# A minibinder against an HNH endonuclease motif protein

The starting design is a largely helical, 77-residue minibinder set against a Brevibacillus protein containing an HNH endonuclease signature motif. Every structure here, and every effect on binding, is computed rather than measured.

Target: MLNKKAVVYPAYEDEDSDLVMFEPDRADLPWVPANQREPRDPDVRDNFVNWYENEYGRPSFSWSNVDIHHIIPLAYRGDNGNDNLIPLPKNFHRKEVTPWWASYGKYVPSGDDY

Starting design: MKKIYFYDLSDEEILELFQSGKINFEDLLDALMEKNEIHSDEALKKLIEFLKKNIEDKELIDLAVKYFELMKKVRNQ

Predicted structure:
Amino acid sequence: MLNKKAVVYPAYEDEDSDLVMFEPDRADLPWVPANQREPRDPDVRDNFVNWYENEYGRPSFSWSNVDIHHIIPLAYRGDNGNDNLIPLPKNFHRKEVTPWWASYGKYVPSGDDY
Amino acid sequence: MKKIYFYDLSDEEILELFQSGKINFEDLLDALMEKNEIHSDEALKKLIEFLKKNIEDKELIDLAVKYFELMKKVRNQ
């Protein structure tokens, strides 16, 4: 799946669990206003870490090296469920994943960039 | 009951959640954008200046600028 800048979805597989982040099944993910989103939960990271270690044991990576990412962002009607969360290396999250979603919305210059 | 969260927090409190590692950078950007209702260039400028005062990493600031500009357009369509 490509975003509006023709960048391929940055899929990821966590090797220490059976968690995966593949392109969404939906072809169209609607952006929604804040009042239609599941509220952000500041405890989601700690709750996910506890759940993860209960399900899979202690991972080979350090938690300080990962971001806990919503596979479908809350802005696109994602939720805080553990099945919508995945530990991503911080650089991958910040350099590949976040920019991908920032360009998933609407404003892409018409195909002049190719 | 688990309604929250960031509507009750100041921008500084949300930033502290990021700096302490409780939320990631994308969460920080989304939370600040939601709370501050970024609809205008003035609101965006104030938010960017807030981040510049508190985040030294220029690559993160550049990402924030790009992120907010794109999301402002999505919100206004």
């Amino acid at each position: 799946m490509l975003n509006k800048k023709a960048v391929v979805y940055p899929a990821y597989e966590d090797e220490d669990s059976d968690l995966v982040m593949f392109e969404p099944d939906r072809a169209d993910l609607p952006w929604v206003p804040a009042n239609q989103r599941e509220p952000r939960d500041p405890d989601v990271r700690d709750n996910f870490v506890n759940w993860y270690e209960n399900e899979y044991g202690r991972p080979s990576f350090s938690w300080s090296n990962v971001d806990i990412h919503h596979i479908i962002p809350l802005a696109y009607r994602g939720d805080n469920g553990n099945d919508n969360l995945i530990p991503l290396p911080k650089n991958f999250h910040r350099k590949e994943v976040t920019p991908w979603w920032a360009s998933y919305g609407k404003y892409v210059p018409s195909g002049d960039d190719y | 009951m688990k309604k929250i969260y960031f509507y009750d927090l100041s921008d500084e409190e949300i930033l502290e959640l990021f700096q302490s590692g409780k939320i990631n950078f994308e969460d920080l950007l989304d939370a600040l954008m939601e709370k501050n209702e970024i609809h205008s260039d003035e609101a965006l400028k104030k938010l960017i200046e807030f981040l510049k005062k508190n985040i030294e990493d220029k690559e993160l600031i550049d990402l924030a600028v790009k992120y907010f500009e794109l999301m402002k357009k999505v919100r206004n369509q």

The binder's N-terminal loop lies along the target loop from Pro39 to Pro42. Binder Asn24 and Glu26 sit by target His93, and the acidic side chains of helix 2 pair with target Arg37 and Arg40. Binder helix 4 runs past target Arg94, Thr98 and Ala102 to Trp31. Each step edits the working design, the best so far, and is judged against it.

## Helix 4 and the start of helix 2

According to the structural model, the first edit, Lys66Glu, decreases binding to the target. Neither side chain makes a steady contact from this position in helix 4, so the contacts do not explain the loss. Lys66 stays.

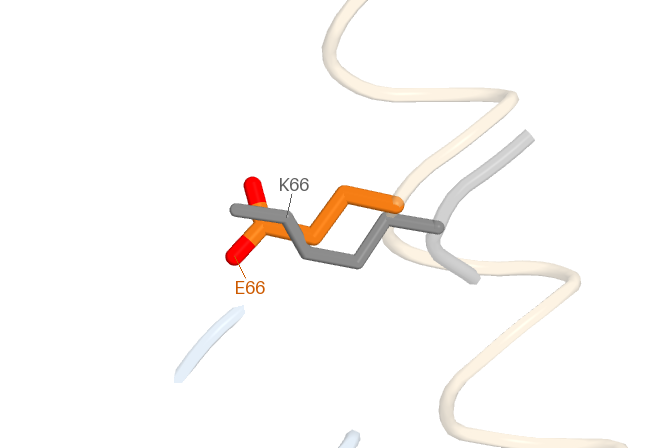
Lys66Glu, with the old side chain gray and the new one orange; target residues, blue in the close-ups, are too distant to be drawn here. Only one of the repeated predictions is pictured each time, with dashes for its possible hydrogen bonds; the discussion ignores those that don't recur across predictions.

Met71Arg with Lys73Glu, both in helix 4, appears to improve predicted binding. Met71 only grazes target Trp31 and Tyr76, whereas Arg71 hydrogen-bonds to Tyr76 and rests against Ala102. Lys73 has no steady partner, but Glu73 forms a salt bridge with target Lys5. Either new polar contact could account for the gain, and both edits enter the working design.

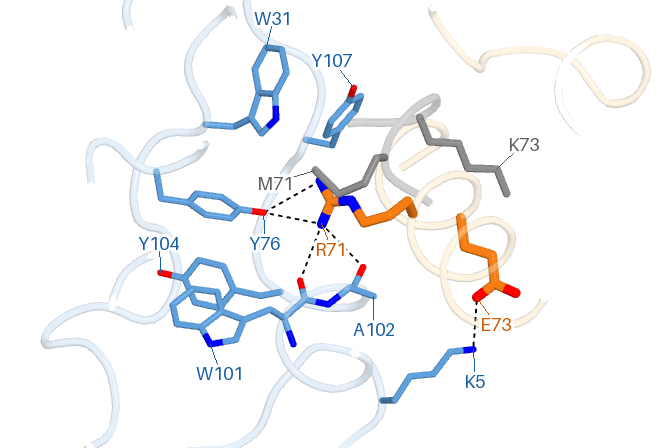
Met71Arg and Lys73Glu, with target Lys5, Trp31, Tyr76 and Ala102.

On this prediction, Asn24Asp would make binding weaker. Just before helix 2, Asn24 lies against target Asp67 and His93 and hydrogen-bonds to the backbone of Ile68. Asp24 keeps only the Asp67 contact. The likely trouble is that a neutral amide, able to donate hydrogen bonds, becomes a negative charge beside another negative charge. Asn24 stays.

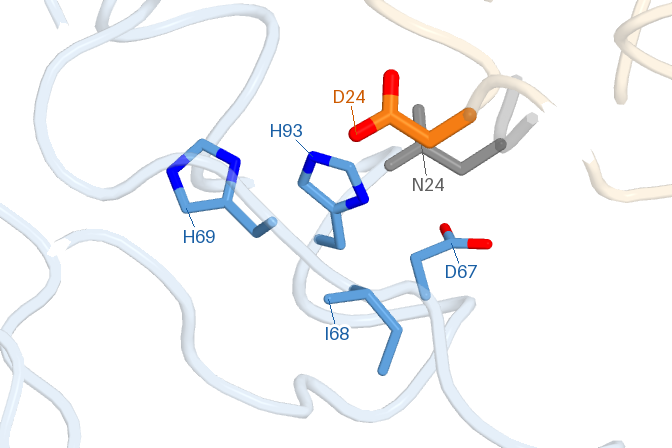
Asn24Asp, with target Asp67, Ile68, His69 and His93.

Glu26Asp with Leu70Ala: a worse binder, by prediction. In helix 2, the shorter Asp26 preserves the hydrogen bonds to target His93 and Thr98. In helix 4, Leu70 covers target Lys5, Pro99 and Ala102, while alanine reaches only Ala102. Lost packing is a plausible cause, though the two edits cannot be separated. Neither is kept.

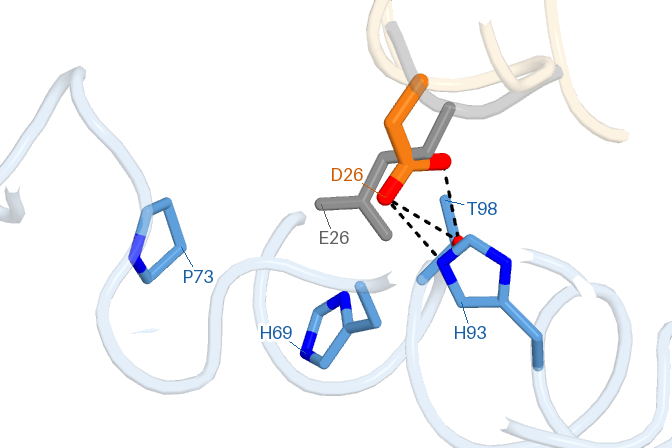
Glu26Asp, with target His69, Pro73, His93 and Thr98.

The affinity of the Tyr67Arg, Glu73Val variant is estimated to be far lower than that of the working design. Tyr67 lays its ring against target Thr98 and Ala102, and Glu73 pairs with target Lys5. The variant gives up both the ring and the acid, but the model cannot place it with confidence, so its contacts are unknown. The pair is dropped.

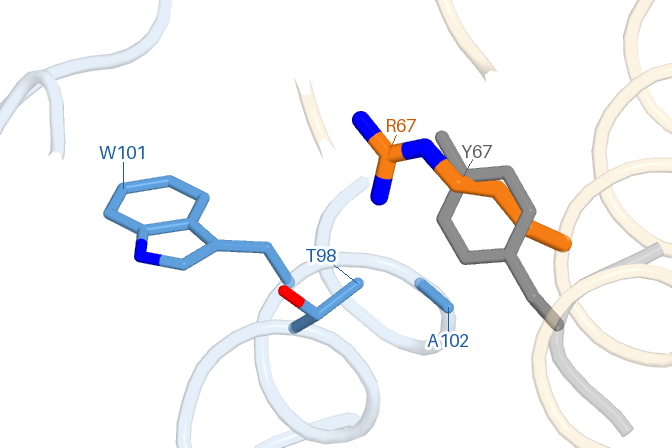
Tyr67Arg, with target Thr98, Trp101 and Ala102.

## The binder's loops and their neighbours

According to the structural model, Glu37Ala leaves binding essentially unaffected. This position, in the loop after helix 2, has no steady target contact with either side chain, which fits the outcome. The working design keeps Glu37.

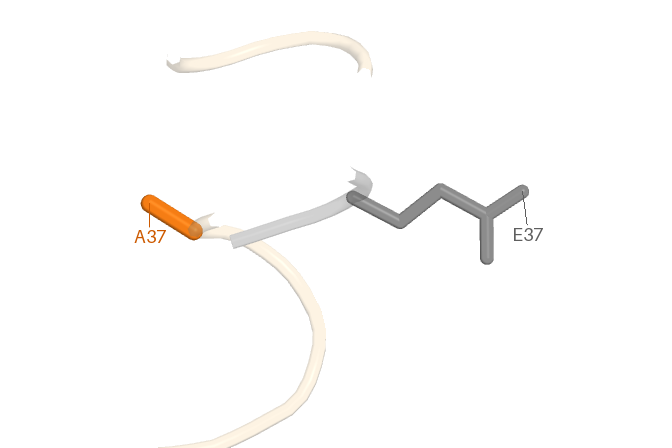
Glu37Ala, with the old binder laid onto the new pose and no target residue near enough to draw.

Ile4Ala with Asn24Asp appears to impair binding in the model. In the N-terminal loop, Ile4 brushes target Arg40 and Pro42, and Ala4 merely brushes Pro39. Asp24 still touches target Asp67 and His93 but again lacks the hydrogen bond to Ile68. Since Asn24Asp is unfavorable alone, this step says little about alanine. Both edits are discarded.

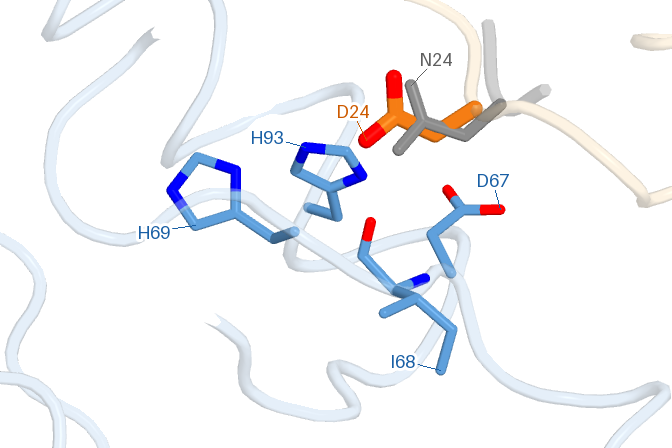
Asn24Asp in the Ile4Ala variant, with target Asp67, Ile68, His69 and His93.

On this prediction, Asn24Asp with Arg71Tyr would make binding much weaker. The pose shifts. Asp24 now holds the bond to the target's Ile68 backbone and pairs with Arg45, yet its charge sits close to Asp67. Tyr71 trades target Tyr76 and Ala102 for packing and a hydrogen bond with Trp31, and binder Glu26 loses target Thr98. The new bonds apparently cannot offset the repulsion and the lost contacts, and the working design stands.

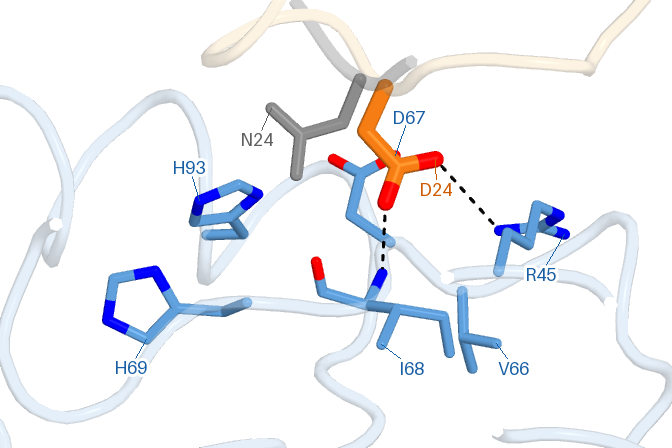
Asn24Asp in the Arg71Tyr variant, with target Arg45, Asp67, Ile68 and His93.

Leu63Glu with Arg71Tyr: a much worse binder in the model. In helix 4, Leu63 packs against target Arg94 and Lys95, while Glu63 scarcely reaches Arg94 and Pro99. Arginine and lysine have long hydrocarbon stems, so a nonpolar partner may suit them better here than an opposite charge. Tyr71 again exchanges target Tyr76 and Ala102 for Trp31, so either edit may contribute. Neither is carried forward.

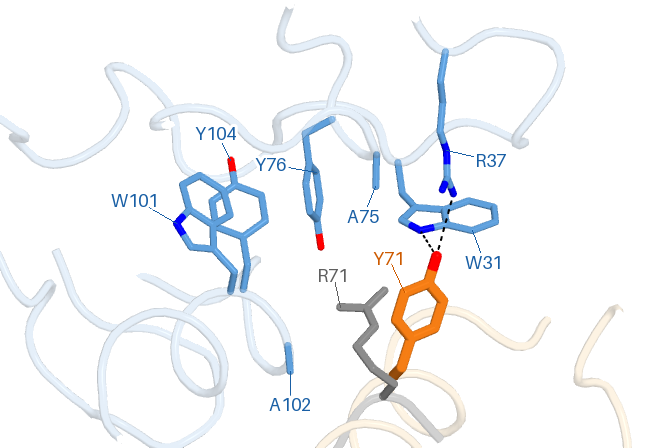
Arg71Tyr, with target Trp31, Tyr76, Trp101 and Ala102.

The Ile4Phe variant's affinity is estimated to be far higher than that of the working design. Where isoleucine makes glancing contact, phenylalanine packs against target Arg40 and Pro42, and its backbone hydrogen-bonds to that of Arg40. Binder Met1, Lys3 and Tyr5 also gain contacts, with target Pro42, Asp41 and Ala34 respectively. A flat ring fits well against proline and arginine, and it probably seats the whole loop, allowing the backbones to pair. Phe4 joins the working design.

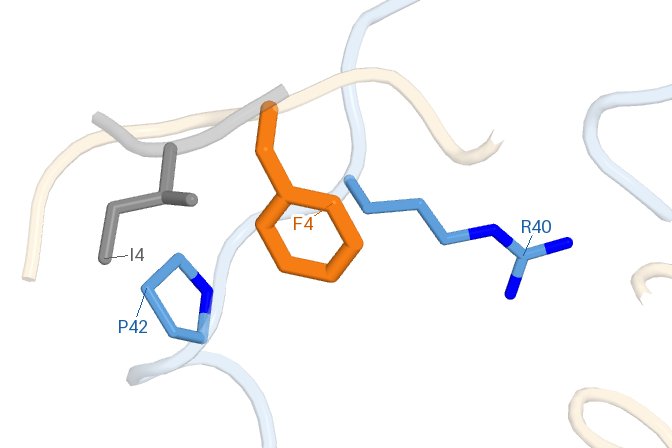
Ile4Phe, with target Arg40 and Pro42.

## Helix 2 and the end of helix 4

According to the structural model, Phe25Leu decreases binding. Both side chains pack against target Arg94 from the start of helix 2, so the contacts alone do not account for the difference. An aromatic face may simply be a better partner for arginine. Phe25 stays.

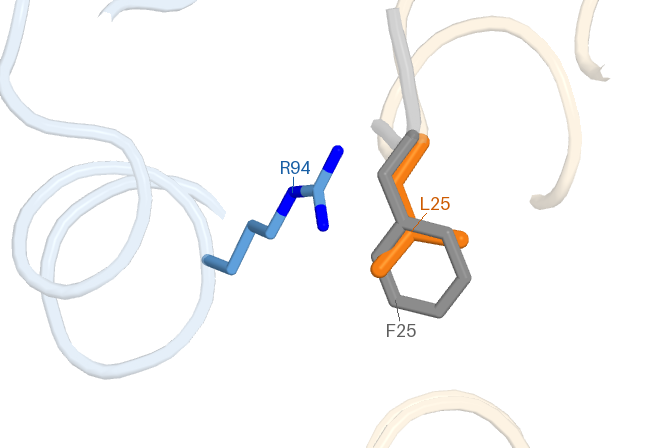
Phe25Leu, with target Arg94.

Asp30Glu with Arg75Gln appears to improve modelled binding. In helix 2, Asp30 hardly reaches target Arg37. One carbon longer, Glu30 forms salt bridges with both Arg37 and Arg40 and touches Trp31. At the end of helix 4, Arg75 has no steady contact, whereas Gln75 lies against target Lys106 and Tyr107 and hydrogen-bonds to the Tyr107 backbone. Binder Met33 and Arg71 also pick up that tyrosine. Longer reach at one site and a neutral amide beside a lysine at the other may both help. The two edits are adopted together.

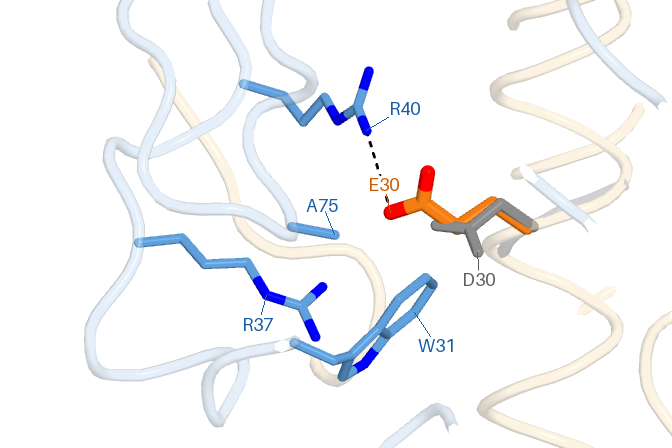
Asp30Glu, with target Trp31, Arg37, Arg40 and Ala75.

## The N-terminal loop and helix 4

On this prediction, Phe4Met would make binding much weaker. Met4 just skims target Pro39, giving up the packing on Arg40 and Pro42 and the backbone hydrogen bond. Binder Met1 and Tyr5 lose contacts too, though Lys3 gains a salt bridge with target Asp41. Methionine, isoleucine and alanine all make only slight contact here, which suggests the site needs a ring's shape as well as hydrophobicity. Phe4 stays.

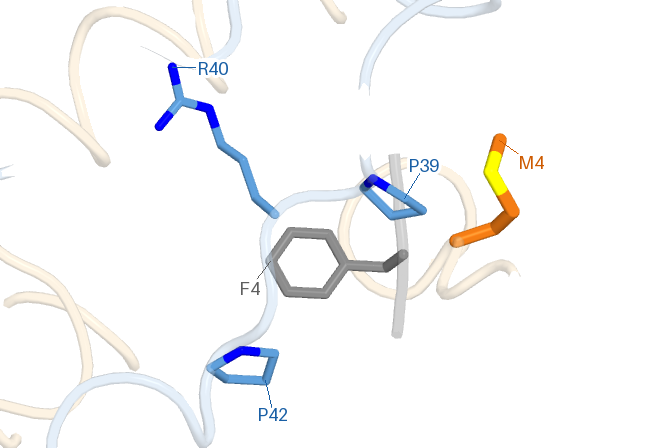
Phe4Met, with target Pro39, Arg40 and Pro42.

Arg71Met with Gln75Arg: a predicted step down in binding. Both edits restore starting residues. By now Arg71 packs against target Trp31, Ala102 and Tyr107, and hydrogen-bonds to Tyr76 and the backbones of Trp101 and Gly105. Methionine has no comparable donors and keeps only Ala102. Arg75 loses the hold that glutamine has on target Lys106 and Tyr107. Either loss could matter, and the working design is unchanged.

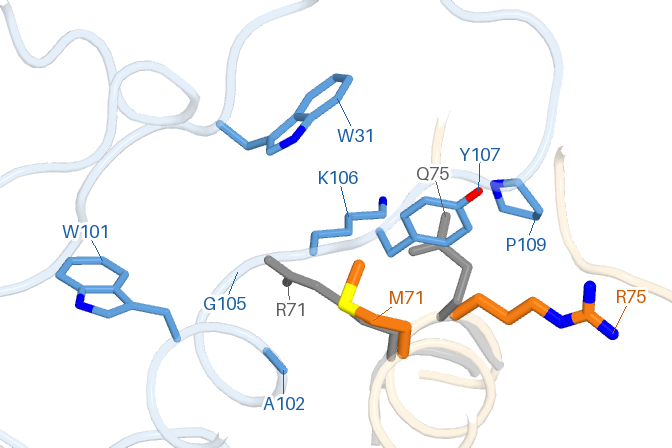
Arg71Met and Gln75Arg, with target Trp31, Trp101, Gly105, Lys106 and Tyr107.

The affinity of the Tyr5Arg, Arg71Leu variant is estimated to fall below that of the working design. Tyr5 packs against target Ala34 and Pro39 and bonds to the Arg37 backbone. Arg5 remains well engaged, bonding to the Ala34 and Arg37 backbones and touching Asn35 and Pro39. Leu71, however, retains only target Ala102, and binder Val74 and Gln75 lose contacts nearby. That makes position 71 the likelier cause, without proving it. Both edits are set aside.

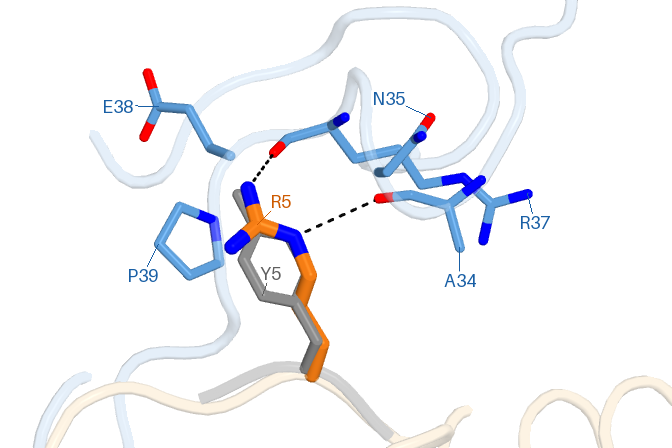
Tyr5Arg, with target Ala34, Asn35, Arg37 and Pro39.

According to the structural model, Tyr67Glu with Arg71Leu decreases binding. Glu67 still touches target Thr98 but loses Ala102, whose methyl group offers nothing to a charge. Leu71 again keeps only Ala102 and makes none of the arginine's hydrogen bonds. With both changed, the cost of losing the tyrosine is uncertain. Neither edit is kept.

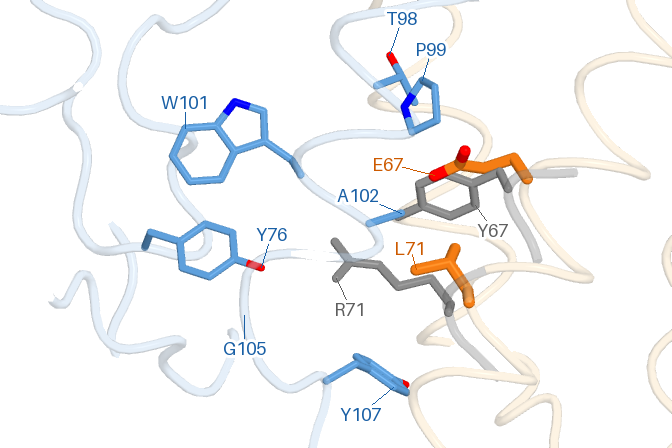
Arg71Leu and Tyr67Glu, with target Tyr76, Thr98, Ala102, Gly105 and Tyr107.

## Around target His93 and Arg94

Lys2Thr with Glu26Tyr appears to impair predicted binding. Position 2 grazes target Pro42 with either side chain. Glu26 hydrogen-bonds to target His69, His93 and Thr98, while Tyr26 replaces those bonds with packing on Pro73, Thr98 and Trp101. Binder Glu30 also loses its salt bridge to target Arg37. Glutamate and aspartate both form hydrogen bonds at position 26, so the site seems to prefer a carboxylate to a bulky ring. The pair is dropped.

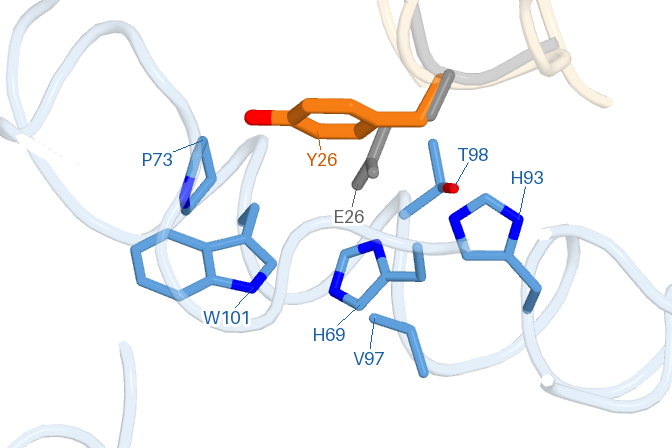
Glu26Tyr, with target His69, Pro73, His93, Thr98 and Trp101.

On this prediction, Phe18Leu with Gln75Val would make binding weaker. In helix 1, Phe18 lightly touches target Arg94, and leucine has no steady contact. Val75, short and nonpolar, loses target Lys106 and Tyr107 along with the hydrogen bond. Binder Asn24, Phe25 and Met33 shed packing contacts too, so the cost may be spread over both sites. Phe18 and Gln75 stay.

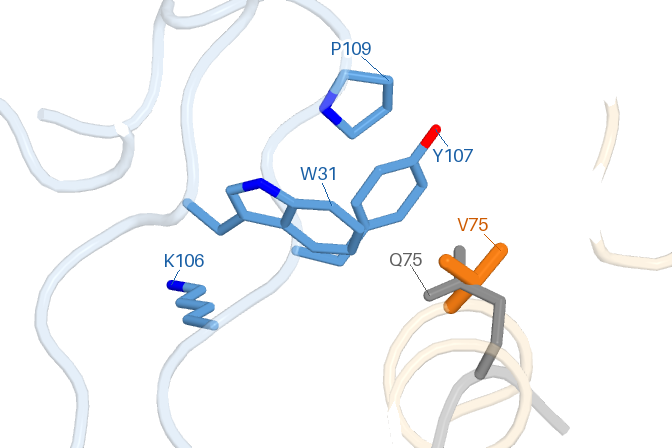
Gln75Val, with target Trp31, Lys106, Tyr107 and Pro109.

## What this target wants from a binder

The best design overall carries Ile4Phe, Asp30Glu, Met71Arg, Lys73Glu and Arg75Gln. It is predicted to bind far better than the start, with a confidently modelled interface.

Final design: MKKFYFYDLSDEEILELFQSGKINFEDLLEALMEKNEIHSDEALKKLIEFLKKNIEDKELIDLAVKYFELRKEVQNQ

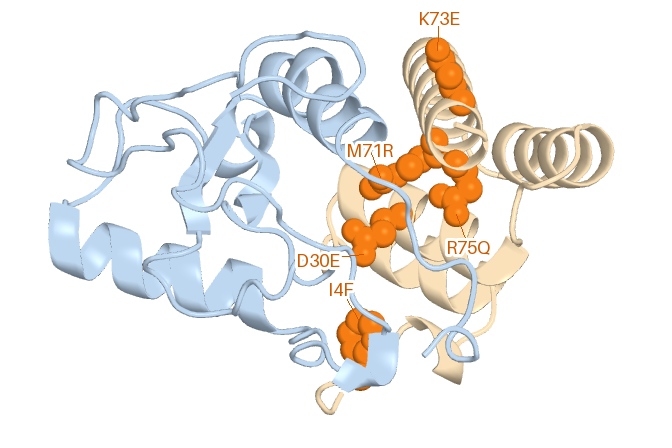
The whole final complex, with the target pale blue, the binder pale orange and side chains that differ from the start as orange spheres.

The predictions most clearly favor phenylalanine at binder position 4, against target Arg40 and Pro42. Single edits also support a neutral asparagine at 24, beside target Asp67, and phenylalanine at 25, against target Arg94.

The remaining preferences come from paired edits and are less certain. Helix 2 does well with a carboxylate at 26 for the target's histidines and Thr98, and glutamate at 30 to span target Arg37 and Arg40. Along helix 4, the predictions favor leucines at 63 and 70 and tyrosine at 67, covering the target from Arg94 to Ala102. They then favor polar side chains: arginine at 71 for target Tyr76 and nearby backbone, glutamate at 73 for target Lys5, and glutamine at 75 for target Tyr107.

They argue against a negative charge beside target Asp67, against shrinking or charging the packing residues of helix 4, and against replacing the hydrogen-bonding side chains at 26, 71 and 75 with bulky or nonpolar ones.